# Mutating a nanobody against a Lokiarchaeota PIN domain protein

The target was a PIN domain-containing protein from Candidatus Lokiarchaeota archaeon.

Target sequence: MKLLIDTCTWLKLEMLNEDKLFDPLKIYDWMAIEITHQVLKELEYYNCKSIKEEKTKINPIENKRIYKNALGLNFDEADASILSFGRKSKSYIIVSEDGALLEYARINNFTALQLIDLFRIYFQKGLIESRKLYHLVKYLRKKKNITKRKRKEILEYREKSQLF

Starting nanobody, numbered sequentially along the chain: QVQLVETGGGLVQAGGSLRLSCAASGNNISKYDGGWYRQAPGKQRELVAAILPTGVTIYADSVQGRFTISRDNAKNAVYLQMNSLTPEDTAVYFCNAFRLDDDDYDGPENYWGQGTQVTVSS

Predicted complex (target, then binder):
Amino acid sequence: MKLLIDTCTWLKLEMLNEDKLFDPLKIYDWMAIEITHQVLKELEYYNCKSIKEEKTKINPIENKRIYKNALGLNFDEADASILSFGRKSKSYIIVSEDGALLEYARINNFTALQLIDLFRIYFQKGLIESRKLYHLVKYLRKKKNITKRKRKEILEYREKSQLF
Amino acid sequence: QVQLVETGGGLVQAGGSLRLSCAASGNNISKYDGGWYRQAPGKQRELVAAILPTGVTIYADSVQGRFTISRDNAKNAVYLQMNSLTPEDTAVYFCNAFRLDDDDYDGPENYWGQGTQVTVSS
Repeated sequence: MKLLIDTCTWLKLEMLNEDKLFDPLKIYDWMAIEITHQVLKELEYYNCKSIKEEKTKINPIENKRIYKNALGLNFDEADASILSFGRKSKSYIIVSEDGALLEYARINNFTALQLIDLFRIYFQKGLIESRKLYHLVKYLRKKKNITKRKRKEILEYREKSQLF
Repeated sequence: QVQLVETGGGLVQAGGSLRLSCAASGNNISKYDGGWYRQAPGKQRELVAAILPTGVTIYADSVQGRFTISRDNAKNAVYLQMNSLTPEDTAVYFCNAFRLDDDDYDGPENYWGQGTQVTVSS
């Protein structure tokens, strides 16, 4: 089994790291972690540092029919590339914080989890402590998901601040 | 308040099968993570399998492909089908029901059964 993690989840892992709640390297302590080329391109665009590229396999699009159908439903290329793995539920678990992606996965019976689900599993496997799990859950329930648009705004603000 | 009772343990020869059952009472566990853990003598308790409310299943590497966790929400029960058993599967097996509190509550809800012995002879 492998975790296929989308862009918004990596951005949320970065936010958790910035707030000193979770070291993103610990996501690698259980299953093999994979992304798609399209997700990598977005992570580079958003200057996301939570991913450890040398520990992460990068995949091409898996099911081209599902990919094209997702594009036709207004998913971007990165989200569509993640969804293209949905029929490989014996090999892949999709990890997402995006409501539209999760809803599509639910309707099509794809295996998908959120970070809160992963942290519950990590606690049950003894990879994180009960106190850590409590703080992570409270944080995730209080914070809205960081969107790709919001991350772009943060990057633009940081660029302006560097000019001063 | 959740009470969990395991049944189906016993002695089986290597290569055999067992089905463990966990009956819950007190509250419905449909919104809980259902789990099976095991503890061999002198070892720490380890996760064997978990089933989330969404139906997603998780297995320890050592049991992947041989064991199947399932749930029946109408019967308020969690099951573990164990196939191709080996002596290394010998342990006490514990049922677990786990849920994080509501948004307004602290701490997880974590309930355990008393355990059932599984012994696999060579």

All structures and outcomes below were computed, and none was measured in an experiment.

## Step 1: D106L

Once D106L was introduced, binding was expected to stay level with the starting design, which remained the incumbent, the best design so far. In the binder's CDR3, Asp106 had only grazed target Tyr134, and leucine found no stable partner. Binder Asn96 and Phe98 gained contacts with target Gln124, while binder Leu52 left target Ile121.

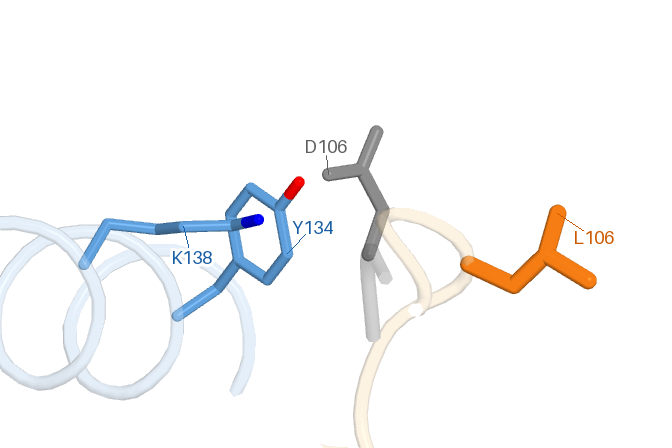
D106L near target Tyr134 and Lys138, with the old side chain in gray, the new one in orange and target residues in blue. Only one of the repeated predictions is pictured each time, with dashes for its possible hydrogen bonds; the text follows the consensus of the predictions, so the two can differ.

## Step 2: F98T

The binder was modified through F98T, and its predicted affinity fell. The ring of CDR3 residue Phe98 had rested against target Arg120, Phe123 and Leu133. Threonine kept none of these contacts, probably because it was too short to reach them. A new contact between binder Leu100 and target Ile116 did not compensate, and Phe98 stayed.

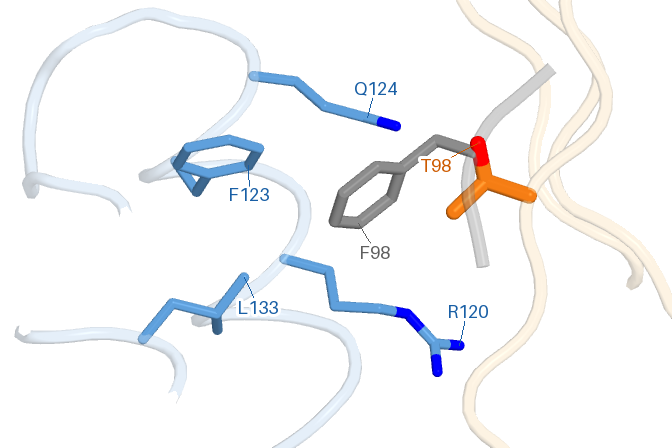
F98T among target Arg120, Phe123, Gln124 and Leu133.

## Step 3: D106S

After D106S, the binder was predicted to hold the target about as tightly as the incumbent, which was retained. Serine lost the faint contact with target Tyr134, and the surrounding changes matched those in step 1. With acidic, hydrophobic and small polar residues all faring alike, this position seemed to contribute little.

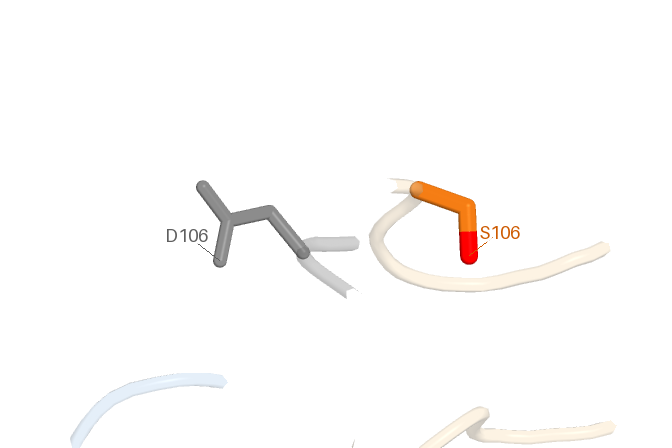
D106S, with the old binder laid onto the new pose and no target residue close enough to draw.

## Step 4: I58R

The I58R variant was predicted to engage the target far less strongly than the incumbent and was discarded. In CDR2, Ile58 had nestled against target Trp30 and Ile121. The variant could not be placed reliably on the target, so its contacts were unknown. A long, charged side chain was plausibly a poor match for this hydrophobic patch.

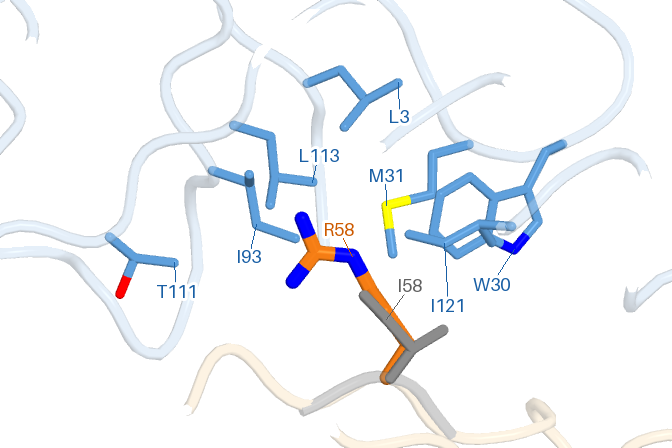
I58R laid onto the earlier design's pose, near target residues including Trp30, Ile93, Leu113 and Ile121.

## Step 5: D103W

Under D103W, modelled binding was roughly preserved, and the incumbent stood. Neither aspartate nor tryptophan at this CDR3 position made lasting contact with the target, so the added aromatic surface apparently went unused.

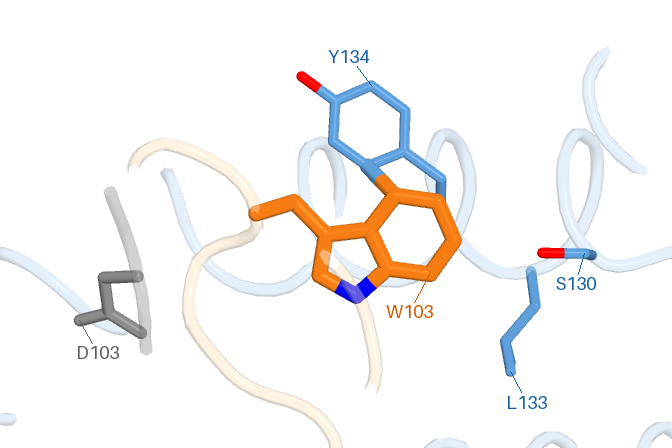
D103W near target Ser130, Leu133 and Tyr134, with the old binder laid onto the new pose.

## Step 6: N110R

Predicted binding after N110R was better than that of the incumbent, and the mutation was carried forward. In CDR3, Asn110 had lacked a steady partner, whereas arginine brushed target Phe123 and Gln124. Packing also appeared between binder Leu52 and target Arg120, binder Phe98 and target Gln124, and binder Leu100 and target Ile116. The gain may have reflected both the longer reach of arginine and a closer fit elsewhere.

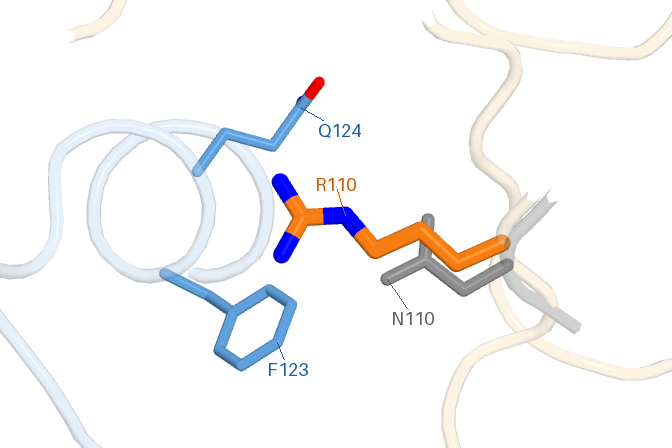
N110R beside target Phe123 and Gln124.

## Step 7: P108N

With P108N added, binding was expected to stay about level with the N110R incumbent, so proline was kept. Pro108 in CDR3 had leaned on target Phe123, while asparagine only skimmed that residue and target Ser130. In the binder's framework, Leu47 exchanged target Gln124 for Trp30. The proline's packing appeared dispensable, or its loss was offset.

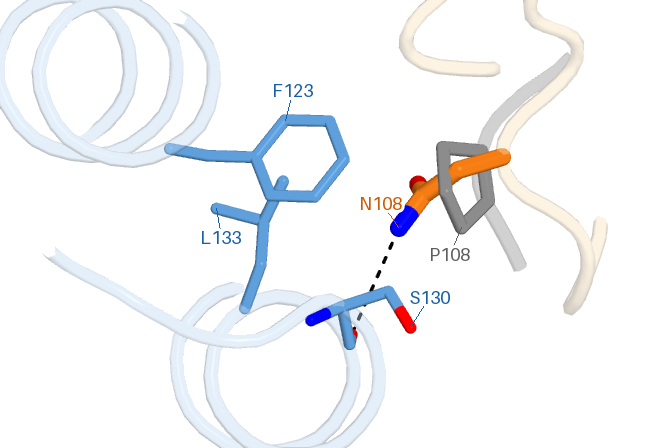
P108N near target Phe123, Ser130 and Leu133.

## Step 8: L100W

When the binder was modified through L100W, its computed affinity rose, making L100W/N110R the incumbent. Leu100 in CDR3 had contacted target Ile116, Arg120, Leu133 and Val137. Tryptophan instead lay across Leu133, Tyr134 and Val137 on a target helix, where its broad ring probably covered the hydrophobic surface better.

Binder Val56 also reached target Ile93, while binder Leu52, Tyr105 and Pro108 lost their packing against target Arg120, Tyr134 and Phe123, respectively. A favorable mutation did not have to preserve every existing contact.

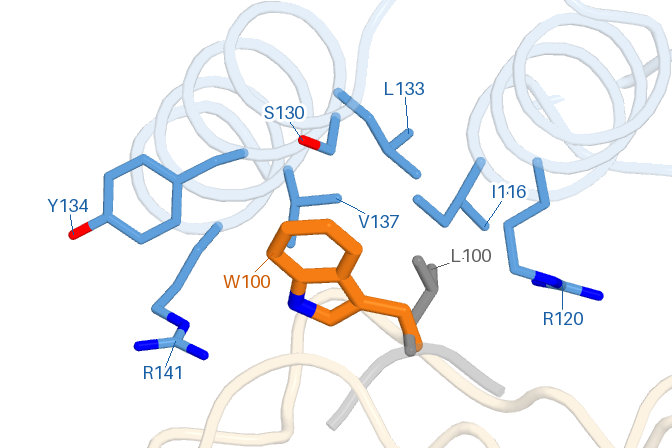
L100W among target residues including Ile116, Arg120, Leu133, Tyr134 and Val137.

## Step 9: D104R

After D104R, the binder was predicted to hold the target more loosely than the incumbent, and the mutation was dropped. Both residues at this CDR3 position made a backbone hydrogen bond with target Arg141. Although that bond survived, the charge reversal put a positive side chain near a positive target residue, a likely penalty. Binder Val56 also left target Ile93, while binder Tyr37 gained a hydrogen bond to the backbone of target Gln124.

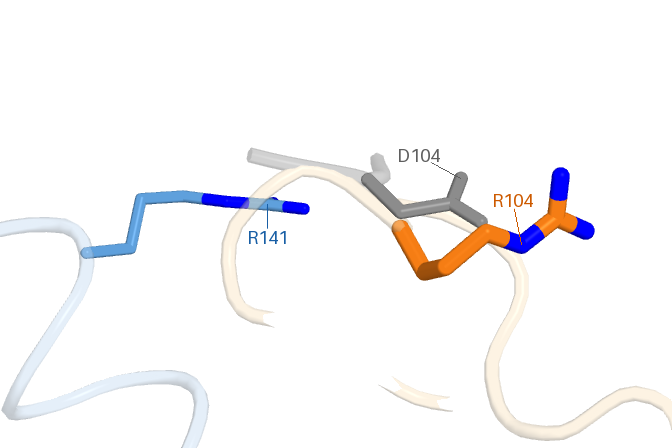
D104R beside target Arg141.

## Step 10: N96D

The N96D variant engaged the target far less strongly than the incumbent in the predictions and was rejected. At the base of CDR3, asparagine and aspartate each made only glancing contact with target Gln124. Binder Val56 lost its packing against target Ile93, as did binder Arg110 against target Phe123. The local contact did not explain so large a drop, though a new charge in a sheltered position could have been costly.

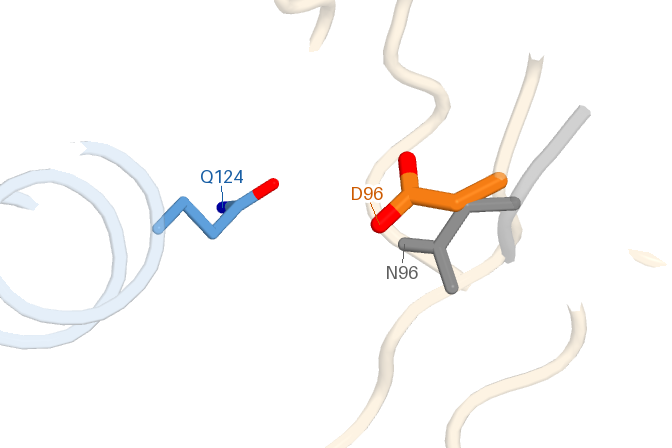
N96D beside target Gln124.

## Step 11: T54W

Under T54W, predicted binding was severely impaired, and threonine stayed. Thr54 in CDR2 had sat against target Leu113, but tryptophan met target Asp117 in a shifted pose. As in step 9, binder Tyr37 gained its hydrogen bond and binder Val56 left target Ile93. The bulky ring probably could not fit without displacing the binder.

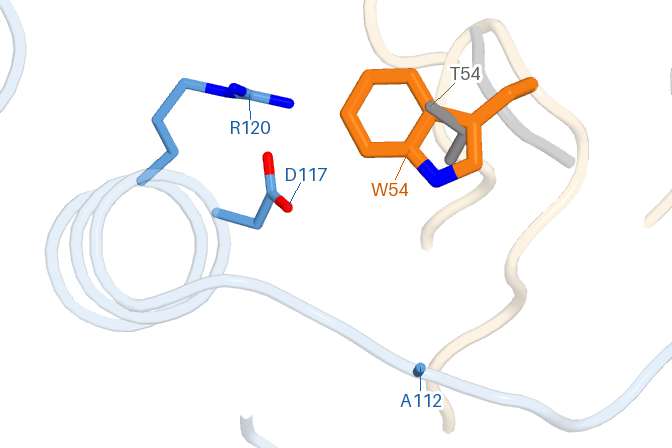
T54W near target Ala112, Asp117 and Arg120, with the old binder laid onto the new pose.

## Step 12: R110K

Computed binding after R110K was far worse than that of the incumbent, so arginine remained. Binder Arg110 had by now settled against target Phe123, which lysine scarcely reached, and binder Val56 again lost target Ile93. Positive charge alone seemed insufficient. Arginine's flat guanidinium group can lie against an aromatic ring, which may explain its advantage over both lysine and the shorter asparagine.

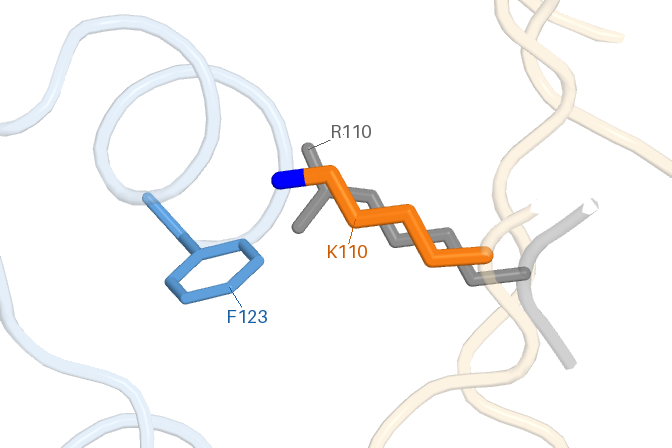
R110K beside target Phe123.

## Step 13: Y105E

Once Y105E was included, binding was expected to increase, and L100W/Y105E/N110R became the incumbent. Tyrosine and glutamate at this CDR3 position both touched target Arg141 only lightly, so the contacts did not explain the gain. Longer-range attraction to target Arg141 and Lys144 was a possible cause, consistent with the penalty for D104R next door.

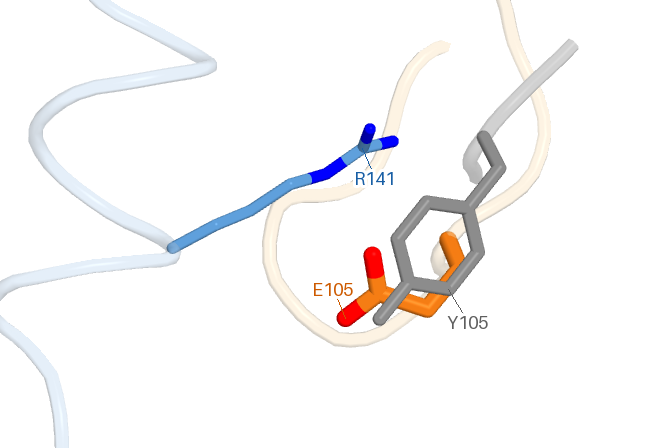
Y105E beside target Arg141.

## Step 14: A50L

Modifying the binder through A50L lowered its predicted affinity, and the incumbent stood. Ala50 in CDR2 had just reached target Gln124, whereas leucine pressed against target Ile121 and Gln124. Binder Tyr37 and Asp102 also gained contacts, but binder Tyr59 lost its backbone hydrogen bond with target Lys125. The extra bulk may have disturbed a fit that was already snug.

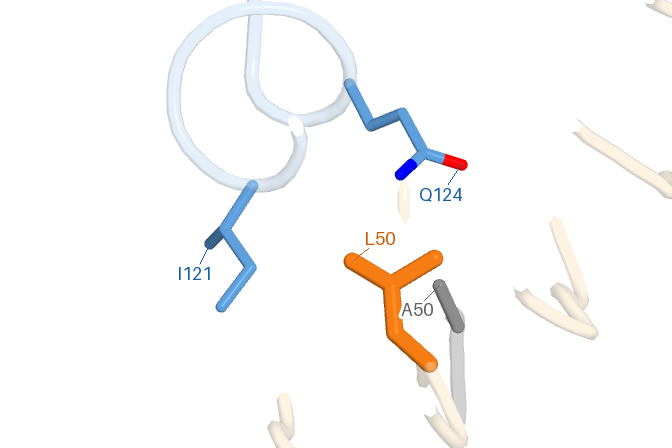
A50L near target Ile121 and Gln124.

## Step 15: P53G

After P53G, the binder was expected to hold the target far more loosely than the incumbent, and proline was retained. Pro53 in CDR2 had merely grazed target Arg120, and glycine made no stable contact. Binder Tyr37 gained contacts with target Gln124, but binder Leu47, Thr54 and Tyr59 lost theirs with target Gln124, Leu113 and Lys125, respectively. Rigid proline probably supported a loop shape that flexible glycine could not maintain.

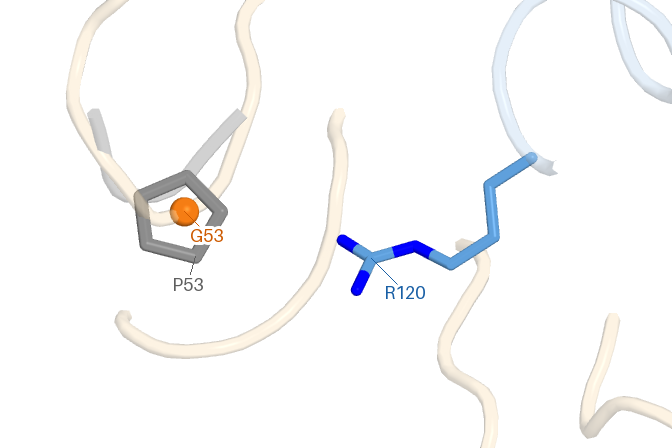
P53G near target Arg120.

## Step 16: D103W

Made on the current incumbent, the D103W variant was predicted to engage the target far less strongly and was discarded. Binder Asp103 now formed a salt bridge with target Lys144. Tryptophan gave this up to lie against target Leu133 and Tyr134, and the pose shifted. Binder Tyr37 and Leu52 gained contacts, but binder Thr54, Val56 and Tyr59 lost target Leu113, Ile93 and Lys125, respectively. The same mutation had been neutral in step 5, probably because the aspartate then had no partner to lose.

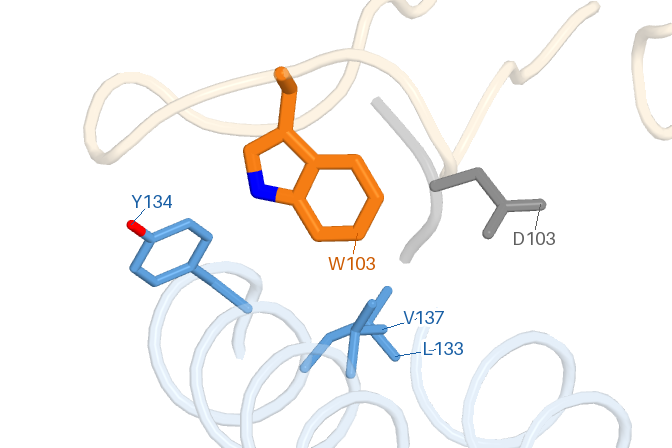
D103W near target Leu133, Tyr134 and Val137, with the old binder laid onto the new pose.

## The resulting design

The best design was L100W/Y105E/N110R. It had a confidently modelled interface and was predicted to bind far better than the starting nanobody.

Final sequence: QVQLVETGGGLVQAGGSLRLSCAASGNNISKYDGGWYRQAPGKQRELVAAILPTGVTIYADSVQGRFTISRDNAKNAVYLQMNSLTPEDTAVYFCNAFRWDDDDEDGPERYWGQGTQVTVSS

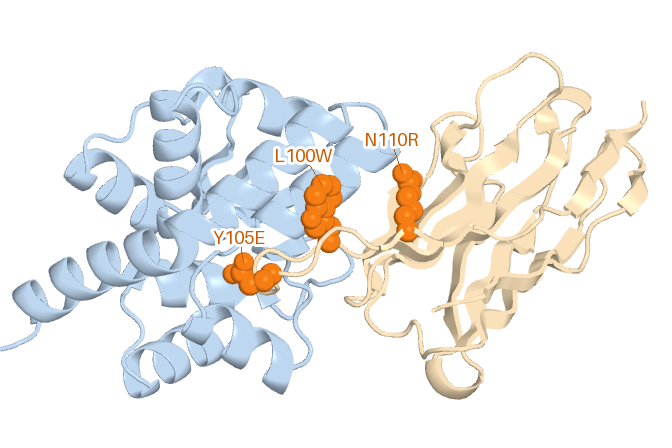
The final complex, with the target in pale blue, the binder in pale orange and the L100W/Y105E/N110R side chains as orange spheres.

## What this target wants from a binder

The predictions favored large, flat side chains in the binder's CDR3: Phe98 against target Arg120, Phe123 and Gln124, Trp100 across target Leu133, Tyr134 and Val137, and Arg110 on target Phe123. In CDR2 they favored hydrophobic Ile58 against target Trp30 and Ile121, supported by small Ala50, rigid Pro53 and compact Thr54.

Acidic binder residues appeared to suit the target's basic ones. In the final model, binder Asp33 paired with target Arg120, and the binder's acidic stretch from Asp101 to Glu105 ran past target Arg141 and Lys144.

The predictions disfavored extra bulk at binder positions 50 and 54, glycine at 53, arginine at 58 or 104, aspartate at 96, threonine at 98 and even lysine at 110. Positions 106 and 108 tolerated the mutations tried, but position 103 showed that such tolerance could vanish once the surrounding loop had changed.